Nanobody substitutions against an alphaproteobacterial nucleotidyltransferase domain protein

A methionine on a helix, with two arginines just before it and a tryptophan-proline loop just after, marks the site on this target, a nucleotidyltransferase domain-containing protein from an Alphaproteobacteria bacterium. The binder is a nanobody. All structures and binding effects here are computed estimates, not measurements.

Target: MMVEPNRYEDQPFGLPPLTIDNIRRFLMGWPEIERIEIFGSRAMGNYRYNSDIDICVWGEAIDPDLFSRIRSGLQDLPIPYKIDVVQYETISHPPFKAHIDEHGVDFFKALKMGRGE

Starting nanobody: QVKLEESGGGLVQAGGSLRLSCAASERSVVDFMMAWFRQAPGAEREFVAVIGWNGEHTYYADSVKGRFTISRDNAKVTVYLQMNNLKREDTAVYFCAVLEYVGYIGRPEEYDYWGQGTQVTVSS

This is the structural model for those sequences.
Amino acid sequence: MMVEPNRYEDQPFGLPPLTIDNIRRFLMGWPEIERIEIFGSRAMGNYRYNSDIDICVWGEAIDPDLFSRIRSGLQDLPIPYKIDVVQYETISHPPFKAHIDEHGVDFFKALKMGRGE
Amino acid sequence: QVKLEESGGGLVQAGGSLRLSCAASERSVVDFMMAWFRQAPGAEREFVAVIGWNGEHTYYADSVKGRFTISRDNAKVTVYLQMNNLKREDTAVYFCAVLEYVGYIGRPEEYDYWGQGTQVTVSS
């Protein structure tokens, strides 16, 4: 089966609009979340069709219990992708934190740019 | 443009209650976070409460926690603030605000749309 090179290449992070909508609506339900970045291959542009969605969340009010609920909710979304979630404030590995600082892409700003704003 | 219209303000005795309402002009607001801020004379606008798009998750400033309740009715595209056990320090102009994108909920500059405000005055 020959598939067009990523048929969603013009979409934010190479993801289907329905996948983006599921993630966006979920995130807008949690006021404690202050910032969301996509990192990893989908932020860098070297993803495969089925690559995971790597998400970093920020929130000073997000304790471990709340983070666990946010992560579980994202992972339970009815989408055909695996979502890996980390909280920025709890990252203790400096190279990993630096990677997010350098390559992370603000999820909502990317959606706004994709809408031609 | 999204327009926000607050109502329900007024003069109330300390210990009393008021319920504020804020109606939005655009149905798109049902997908956004809605919040209340307040501003006393000579002070900066301060965060009071915020509610997620589906009404299930809320966050409150410490000064109002346990006394104020934020809620929303997406059929009416309206957010409410039930204020109980009011104190003189609650006297302020109360503003409705909408957050279109995830951001820092306590920072007024993060909010995309604002109402004109409604005065709440708590007397002794």
């Amino acid at each position: 089966m020959m598939v067009e090179p990523n048929r969603y290449e013009d979409q934010p992070f190479g993801l289907p609009p329905l996948t983006i909508d599921n993630i966006r609506r979920f995130l807008m339900g949690w006021p404690e979340i202050e910032r969301i970045e996509i990192f990893g291959s989908r932020a860098m542009g070297n993803y495969r069709y089925n690559s995971d969605i790597d998400i970093c969340v920020w929130g000073e009010a997000i304790d471990p219990d709340l983070f666990s609920r946010i992560r579980s909710g994202l992972q339970d979304l009815p989408i055909p992708y695996k979502i890996d979630v980390v909280q920025y404030e709890t990252i203790s590995h400096p190279p990993f934190k630096a990677h997010i600082d350098e390559h992370g892409v603000d999820f909502f700003k990317a959606l706004k740019m994709g809408r031609g704003e | 443009q999204v327009k926000l219209e607050e109502s329900g303000g007024g003069l109330v005795q300390a210990g009393g209650s008021l319920r504020l309402s804020c109606a939005a002009s655009e149905r798109s607001v049902v997908d956004f976070m809605m919040a209340w801020f307040r501003q006393a004379p000579g002070a900066e606008r301060e965060f009071v409460a915020v509610i997620g798009w589906n009404g299930e998750h809320t966050y409150y400033a410490d000064s109002v926690k346990g006394r104020f309740t934020i809620s929303r009715d997406n059929a009416k595209v309206t957010v409410y603030l039930q204020m109980n056990n009011l104190k003189r320090e609650d006297t302020a102009v109360y503003f409705c605000a909408v957050l279109e994108y995830v951001g820092y909920i306590g920072r007024p500059e993060e909010y995309d749309y604002w109402g004109q405000g409604t005065q709440v005055t708590v007397s002794s």

Numbering runs sequentially along each chain, not by an antibody scheme. Each variant is compared with the parent, the best design up to that point, and every substitution is in the nanobody.

1. Q: Is glutamate in place of Asp31 affinity-enhancing, affinity-reducing or neutral? A: Affinity-enhancing, by prediction. In CDR1, aspartate forms a salt bridge with target Arg25. Glutamate keeps it and also pairs with Arg24, probably because its extra methylene lets the carboxylate reach both helix arginines. This variant becomes the parent.

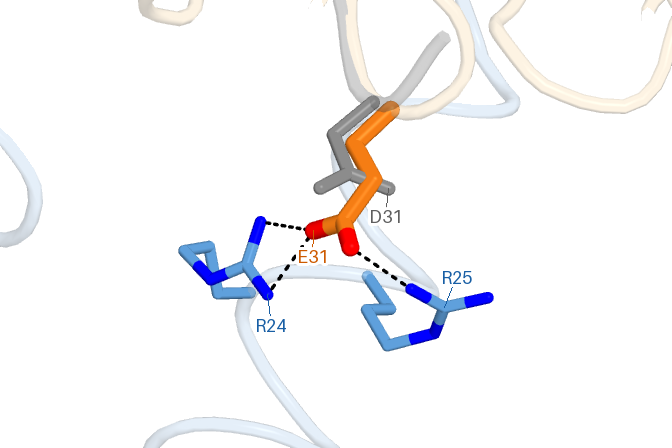
Glutamate in place of Asp31 beside target Arg24 and Arg25, with the old side chain gray, the new one orange and target residues blue. These views use one predicted model apiece and draw its polar contacts as dashes; the description keeps to bonds found in a majority of the models.

2. Q: What happens to binding when the nanobody carries tyrosine in place of Leu99? A: Predicted binding deteriorates sharply. This CDR3 leucine only grazes target Met28, and with tyrosine the complex cannot be modelled reliably. The larger ring may disturb the loop's base. Leucine stays.

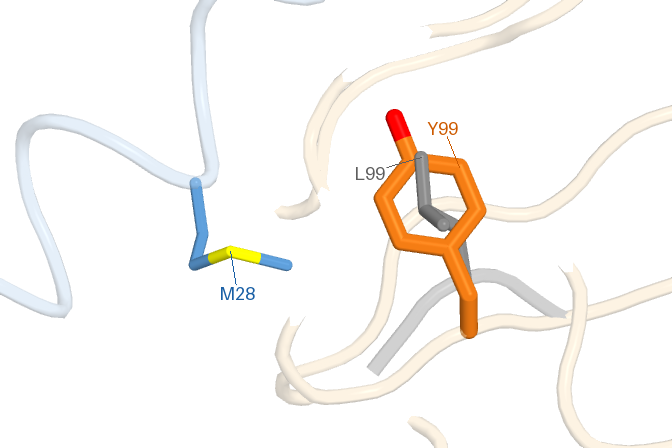
Tyrosine in place of Leu99 near target Met28, with the variant overlaid on the parent's pose.

3. Q: Verdict on proline in place of Gly103? A: Strongly detrimental to predicted binding. This CDR3 glycine lies lightly against target Ile33 and Glu34, whereas the proline variant finds no dependable binding arrangement. Its ring may forbid a backbone shape the loop needs. Glycine stays.

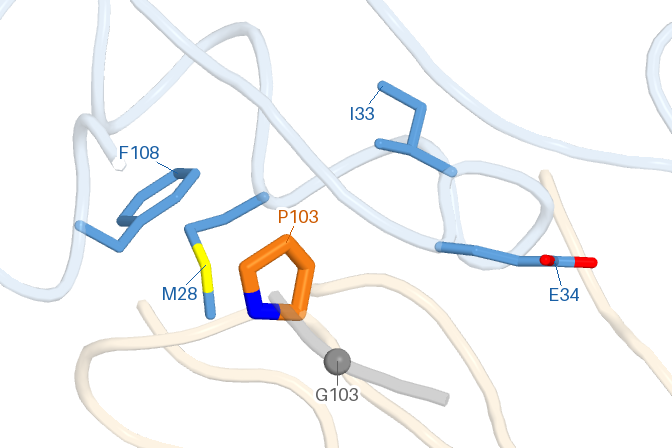
Proline in place of Gly103, with target Met28, Ile33, Glu34 and Phe108.

4. Q: Suppose lysine were introduced in place of Gly103. What would happen? A: Binding would be expected to weaken. Lysine makes the same faint contact with target Ile33 and Glu34, without forming a salt bridge, while nanobody Glu100 loses its bridge to target Arg115. A side chain here may displace the loop. The parent is unchanged.

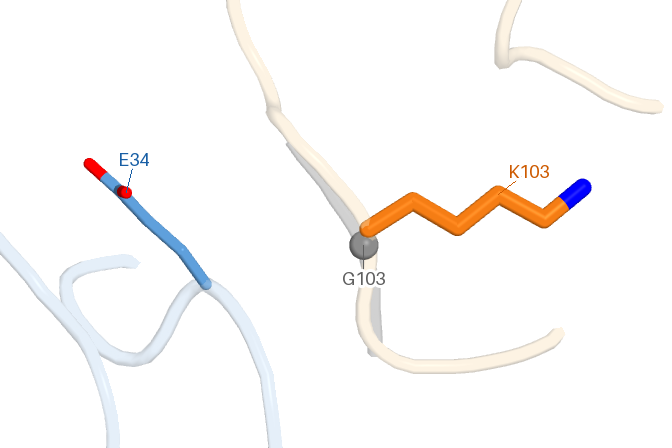
Lysine in place of Gly103 beside target Glu34.

5. Q: Does phenylalanine in place of Tyr101 raise, lower or preserve binding? A: It roughly preserves predicted binding. In CDR3, tyrosine rests against target Phe108, Lys112 and Arg115 and hydrogen-bonds to that arginine. Phenylalanine, lacking the hydroxyl, keeps only Phe108 and Lys112, so the hydrogen bond seems to matter little. Tyrosine stays for now.

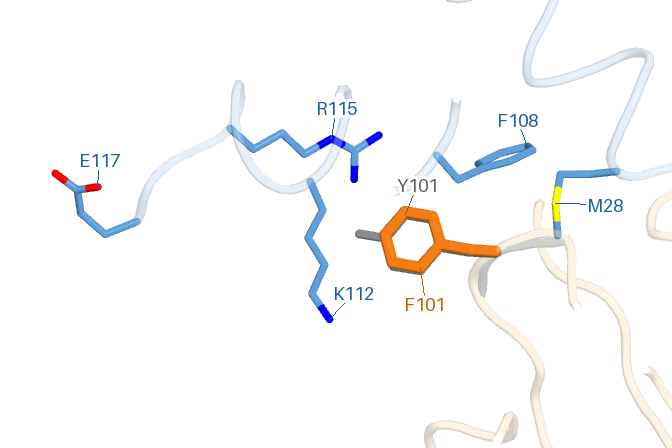
Phenylalanine in place of Tyr101, with target Phe108, Lys112 and Arg115.

6. Q: How would you classify leucine in place of Tyr101? A: Affinity-reducing, as modelled. Leucine retains only target Phe108, and nanobody Glu100 loses its salt bridge to target Arg115. New contacts from nanobody Phe32 to target Met28 and nanobody Val102 to target Arg35 apparently do not compensate. A short, branched side chain may fit poorly here, and it is not adopted.

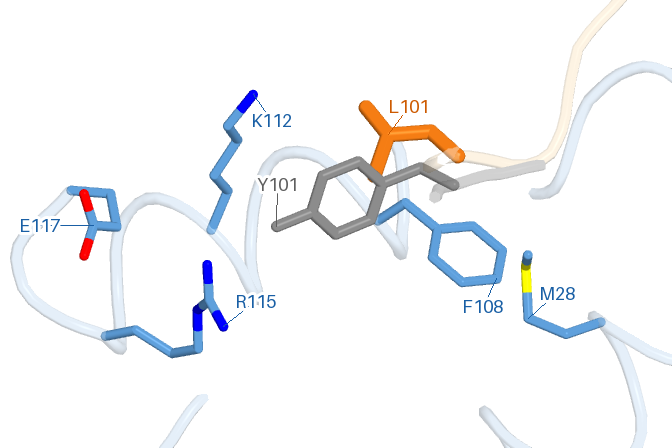
Leucine in place of Tyr101, with target Phe108, Lys112 and Arg115.

7. Q: What happens with arginine in place of Tyr101? A: Predicted binding improves greatly. Like leucine, arginine keeps only target Phe108, the bridge from nanobody Glu100 to target Arg115 disappears, and nanobody Val102 gains target Arg35. The contacts therefore do not explain the opposite result, though a long, flexible chain may settle better against Phe108. This becomes the parent.

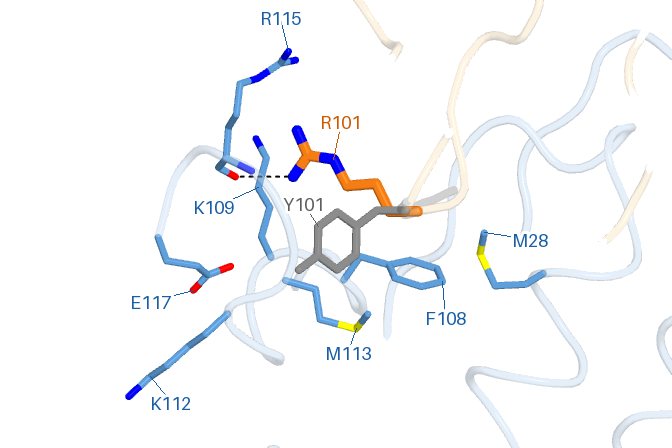
Arginine in place of Tyr101, with target Phe108, Lys109, Lys112 and Arg115.

8. Q: Verdict on glutamine in place of Arg101? A: Neutral, according to the prediction. Glutamine lies against target Phe108 as arginine does, which suggests that the positive charge is dispensable. Arginine is retained.

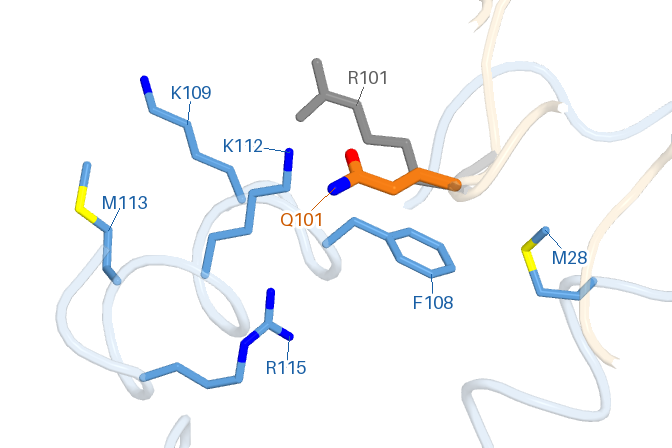
Glutamine in place of Arg101, with target Phe108, Lys109 and Lys112.

9. Q: Suppose the nanobody took aspartate in place of Asn54, lysine in place of Tyr104 and valine in place of Ile105. What would happen? A: Binding would be expected to improve. The partners stay the same: CDR2 position 54 brushes target Gly29, while CDR3 positions 104 and 105 meet target Glu34 and Pro31, respectively. Lysine may complement the glutamate's charge, although no salt bridge appears. No single substitution can be credited, and all three pass into the new parent.

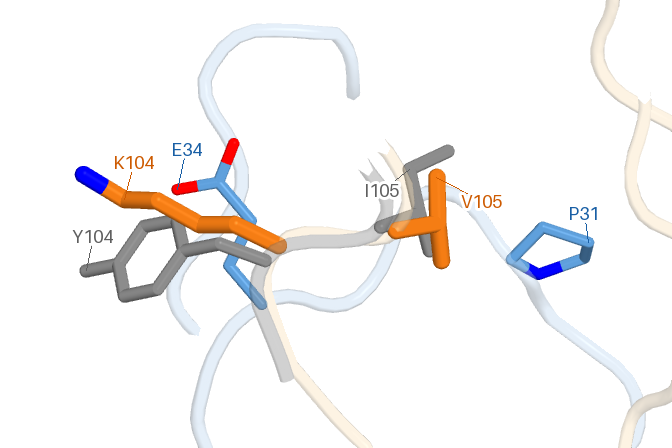
Lysine in place of Tyr104 and valine in place of Ile105, with target Pro31 and Glu34.

10. Q: Does tyrosine in place of Trp53 raise, lower or preserve binding? A: It preserves it in the prediction. In CDR2, tryptophan covers target Arg25 and Met28 and hydrogen-bonds to the Arg25 backbone. Tyrosine loses that bond but keeps both contacts, adds target Gly29 and retains a backbone-to-backbone hydrogen bond with Met28. The indole seems replaceable, but the parent keeps it.

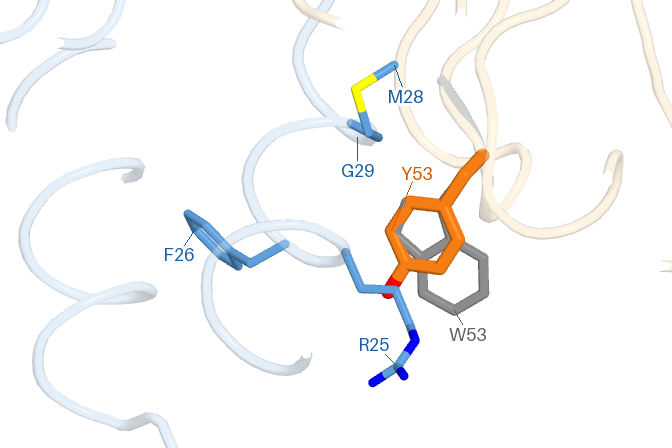
Tyrosine in place of Trp53, with target Arg25, Met28 and Gly29.

11. Q: How would you classify methionine in place of Arg101? A: Neutral for predicted affinity. Methionine keeps the contact with target Phe108 and removes a positive charge close to target Lys112, with no evident gain. Length and flexibility appear to count for more than charge. Arginine remains.

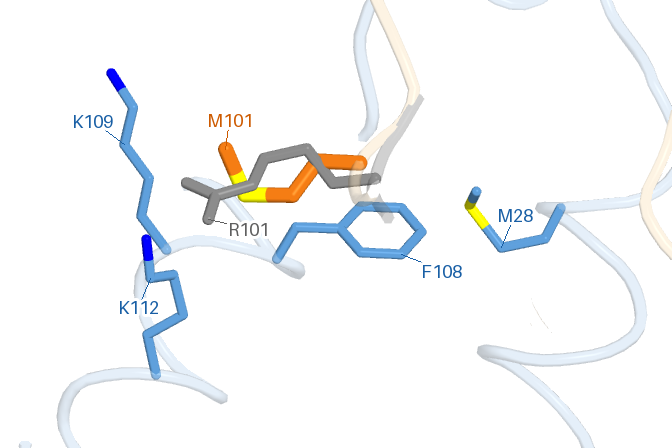
Methionine in place of Arg101, with target Phe108 and Lys112.

12. Q: What happens with isoleucine in place of Glu100? A: Predicted binding stays level. By now this CDR3 glutamate only skims target Met28 and Phe108, and isoleucine adds a slight touch of Met113. Nanobody Arg101 gains a hydrogen bond to the target Met113 backbone and contact with Gly114, but nears the like-charged Arg115. These effects may cancel. Glutamate stays.

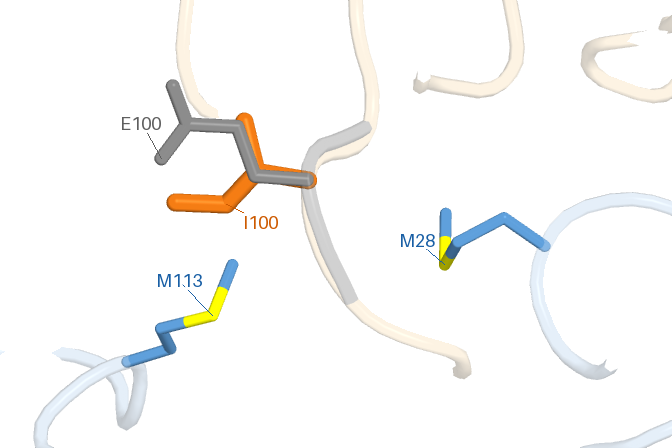
Isoleucine in place of Glu100, with target Met28 and Met113.

13. Q: Verdict on valine in place of His57? A: Detrimental to predicted binding. This CDR2 histidine lies over target Gly29 and Trp30, while valine shifts to Trp30 and Pro31. Nanobody Tyr59 gains packing and a hydrogen bond with target Glu32, apparently too little to offset the loss of a flat ring over the exposed glycine. Histidine stays.

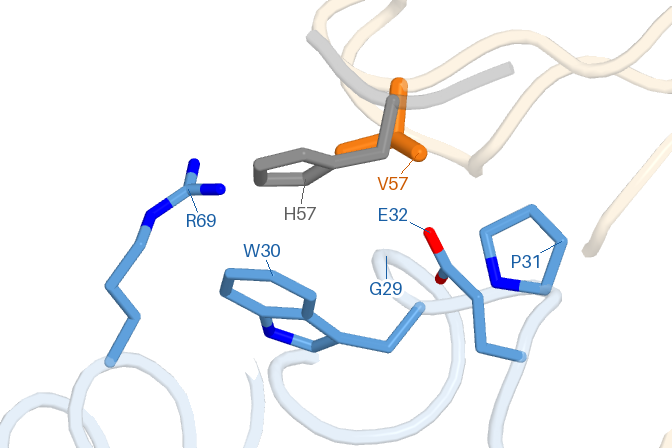
Valine in place of His57, with target Gly29, Trp30, Pro31 and Glu32.

14. Q: Suppose proline were introduced in place of Phe32, asparagine in place of His57 and glutamine in place of Leu99. What would happen? A: Binding would be expected to weaken greatly. CDR1 position 32 loses its light touch on target Met28, while position 99 keeps its own. Asparagine gives up target Trp30 and scarcely reaches Gly29. Lost packing or altered loop shapes could be responsible, but the effects cannot be separated. None is kept.

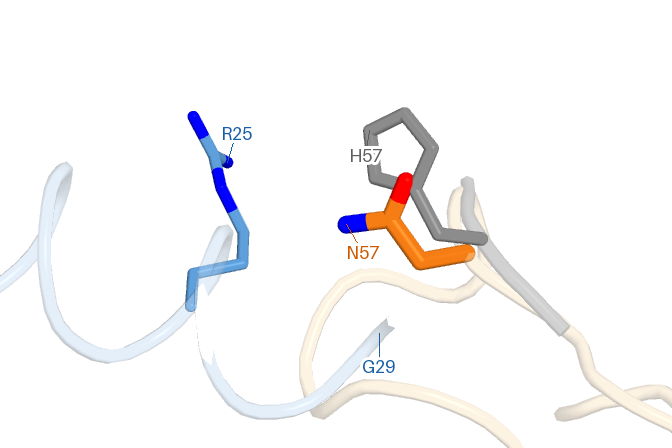
Asparagine in place of His57 near target Arg25 and Gly29, with the parent overlaid on the variant's pose.

15. Q: Does leucine in place of Gly103 raise, lower or preserve binding? A: It lowers predicted binding substantially. Leucine still brushes target Ile33 and Glu34 but loses glycine's slight contact with Pro31, while nanobody Phe32 settles against target Met28. Together with proline and lysine, this suggests that the loop needs glycine's small size or backbone freedom. Glycine remains.

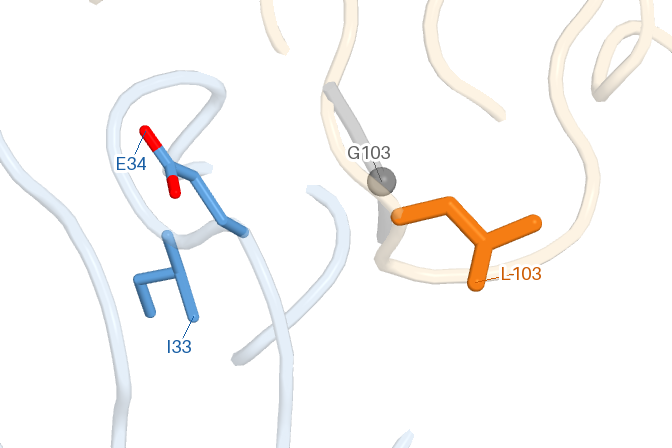
Leucine in place of Gly103, with target Ile33 and Glu34.

16. Q: How would you classify leucine in place of Trp53? A: Neutral, as computed. The hydrogen bond to the target Arg25 backbone goes, but leucine keeps the packing with Arg25 and Met28 and the backbone bond to Met28, which nanobody Phe32 now also contacts. Hydrophobic cover seems sufficient without an aromatic ring. Tryptophan stays.

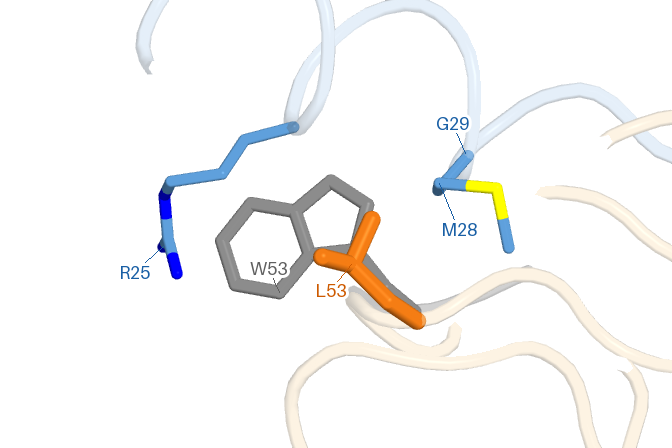
Leucine in place of Trp53, with target Arg25, Met28 and Gly29.

17. Q: What happens with tryptophan in place of Tyr59? A: Predicted binding stays level. This CDR2 tyrosine makes only glancing contact with target Pro31, Glu32 and Ala61. Tryptophan lies more fully against them, yet the extra loop contact seems worth little. The parent is unchanged.

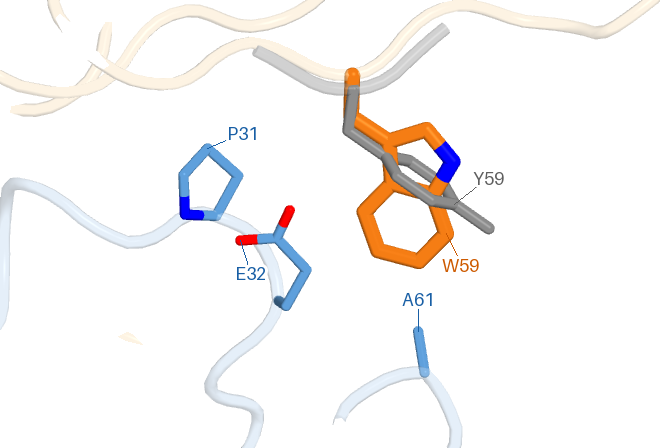
Tryptophan in place of Tyr59, with target Pro31, Glu32 and Ala61.

The best design is variant 9, carrying Glu31, Asp54, Arg101, Lys104 and Val105. It is predicted to bind far better than the starting nanobody, with a confidently modelled interface.

Final nanobody: QVKLEESGGGLVQAGGSLRLSCAASERSVVEFMMAWFRQAPGAEREFVAVIGWDGEHTYYADSVKGRFTISRDNAKVTVYLQMNNLKREDTAVYFCAVLERVGKVGRPEEYDYWGQGTQVTVSS

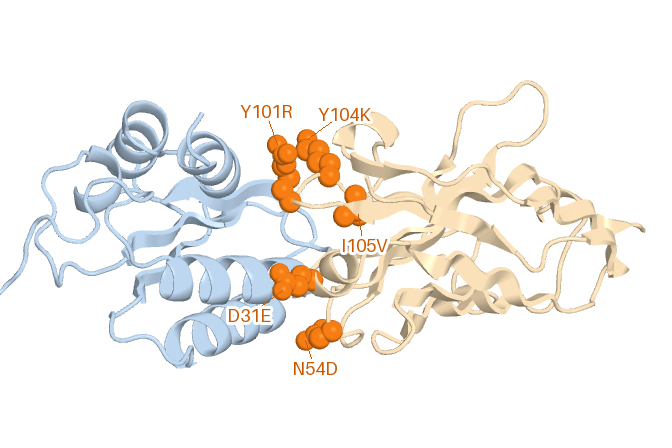
The final complex, with the target pale blue, the nanobody pale orange and side chains that differ from the start as orange spheres.

For this target, the predictions favor glutamate at nanobody position 31, reaching target Arg24 and Arg25. Position 53 suits a sizeable hydrophobic side chain over target Arg25 and Met28, and position 57 favors histidine against target Gly29 and Trp30. At 101, a long, flexible side chain beside target Phe108 does best, whether arginine, glutamine or methionine. Asp54, Lys104 and Val105 are supported only as a set.

Nanobody Met33 and Val50 cover target Pro31, and nanobody Val102 nestles among target Leu27, Ile33, Arg35 and Phe108, though none of these three was varied. The predictions argue against replacing Gly103, and against tyrosine at 99, leucine at 101 or valine at 57. Added contact at 59 or 100 brings no predicted gain.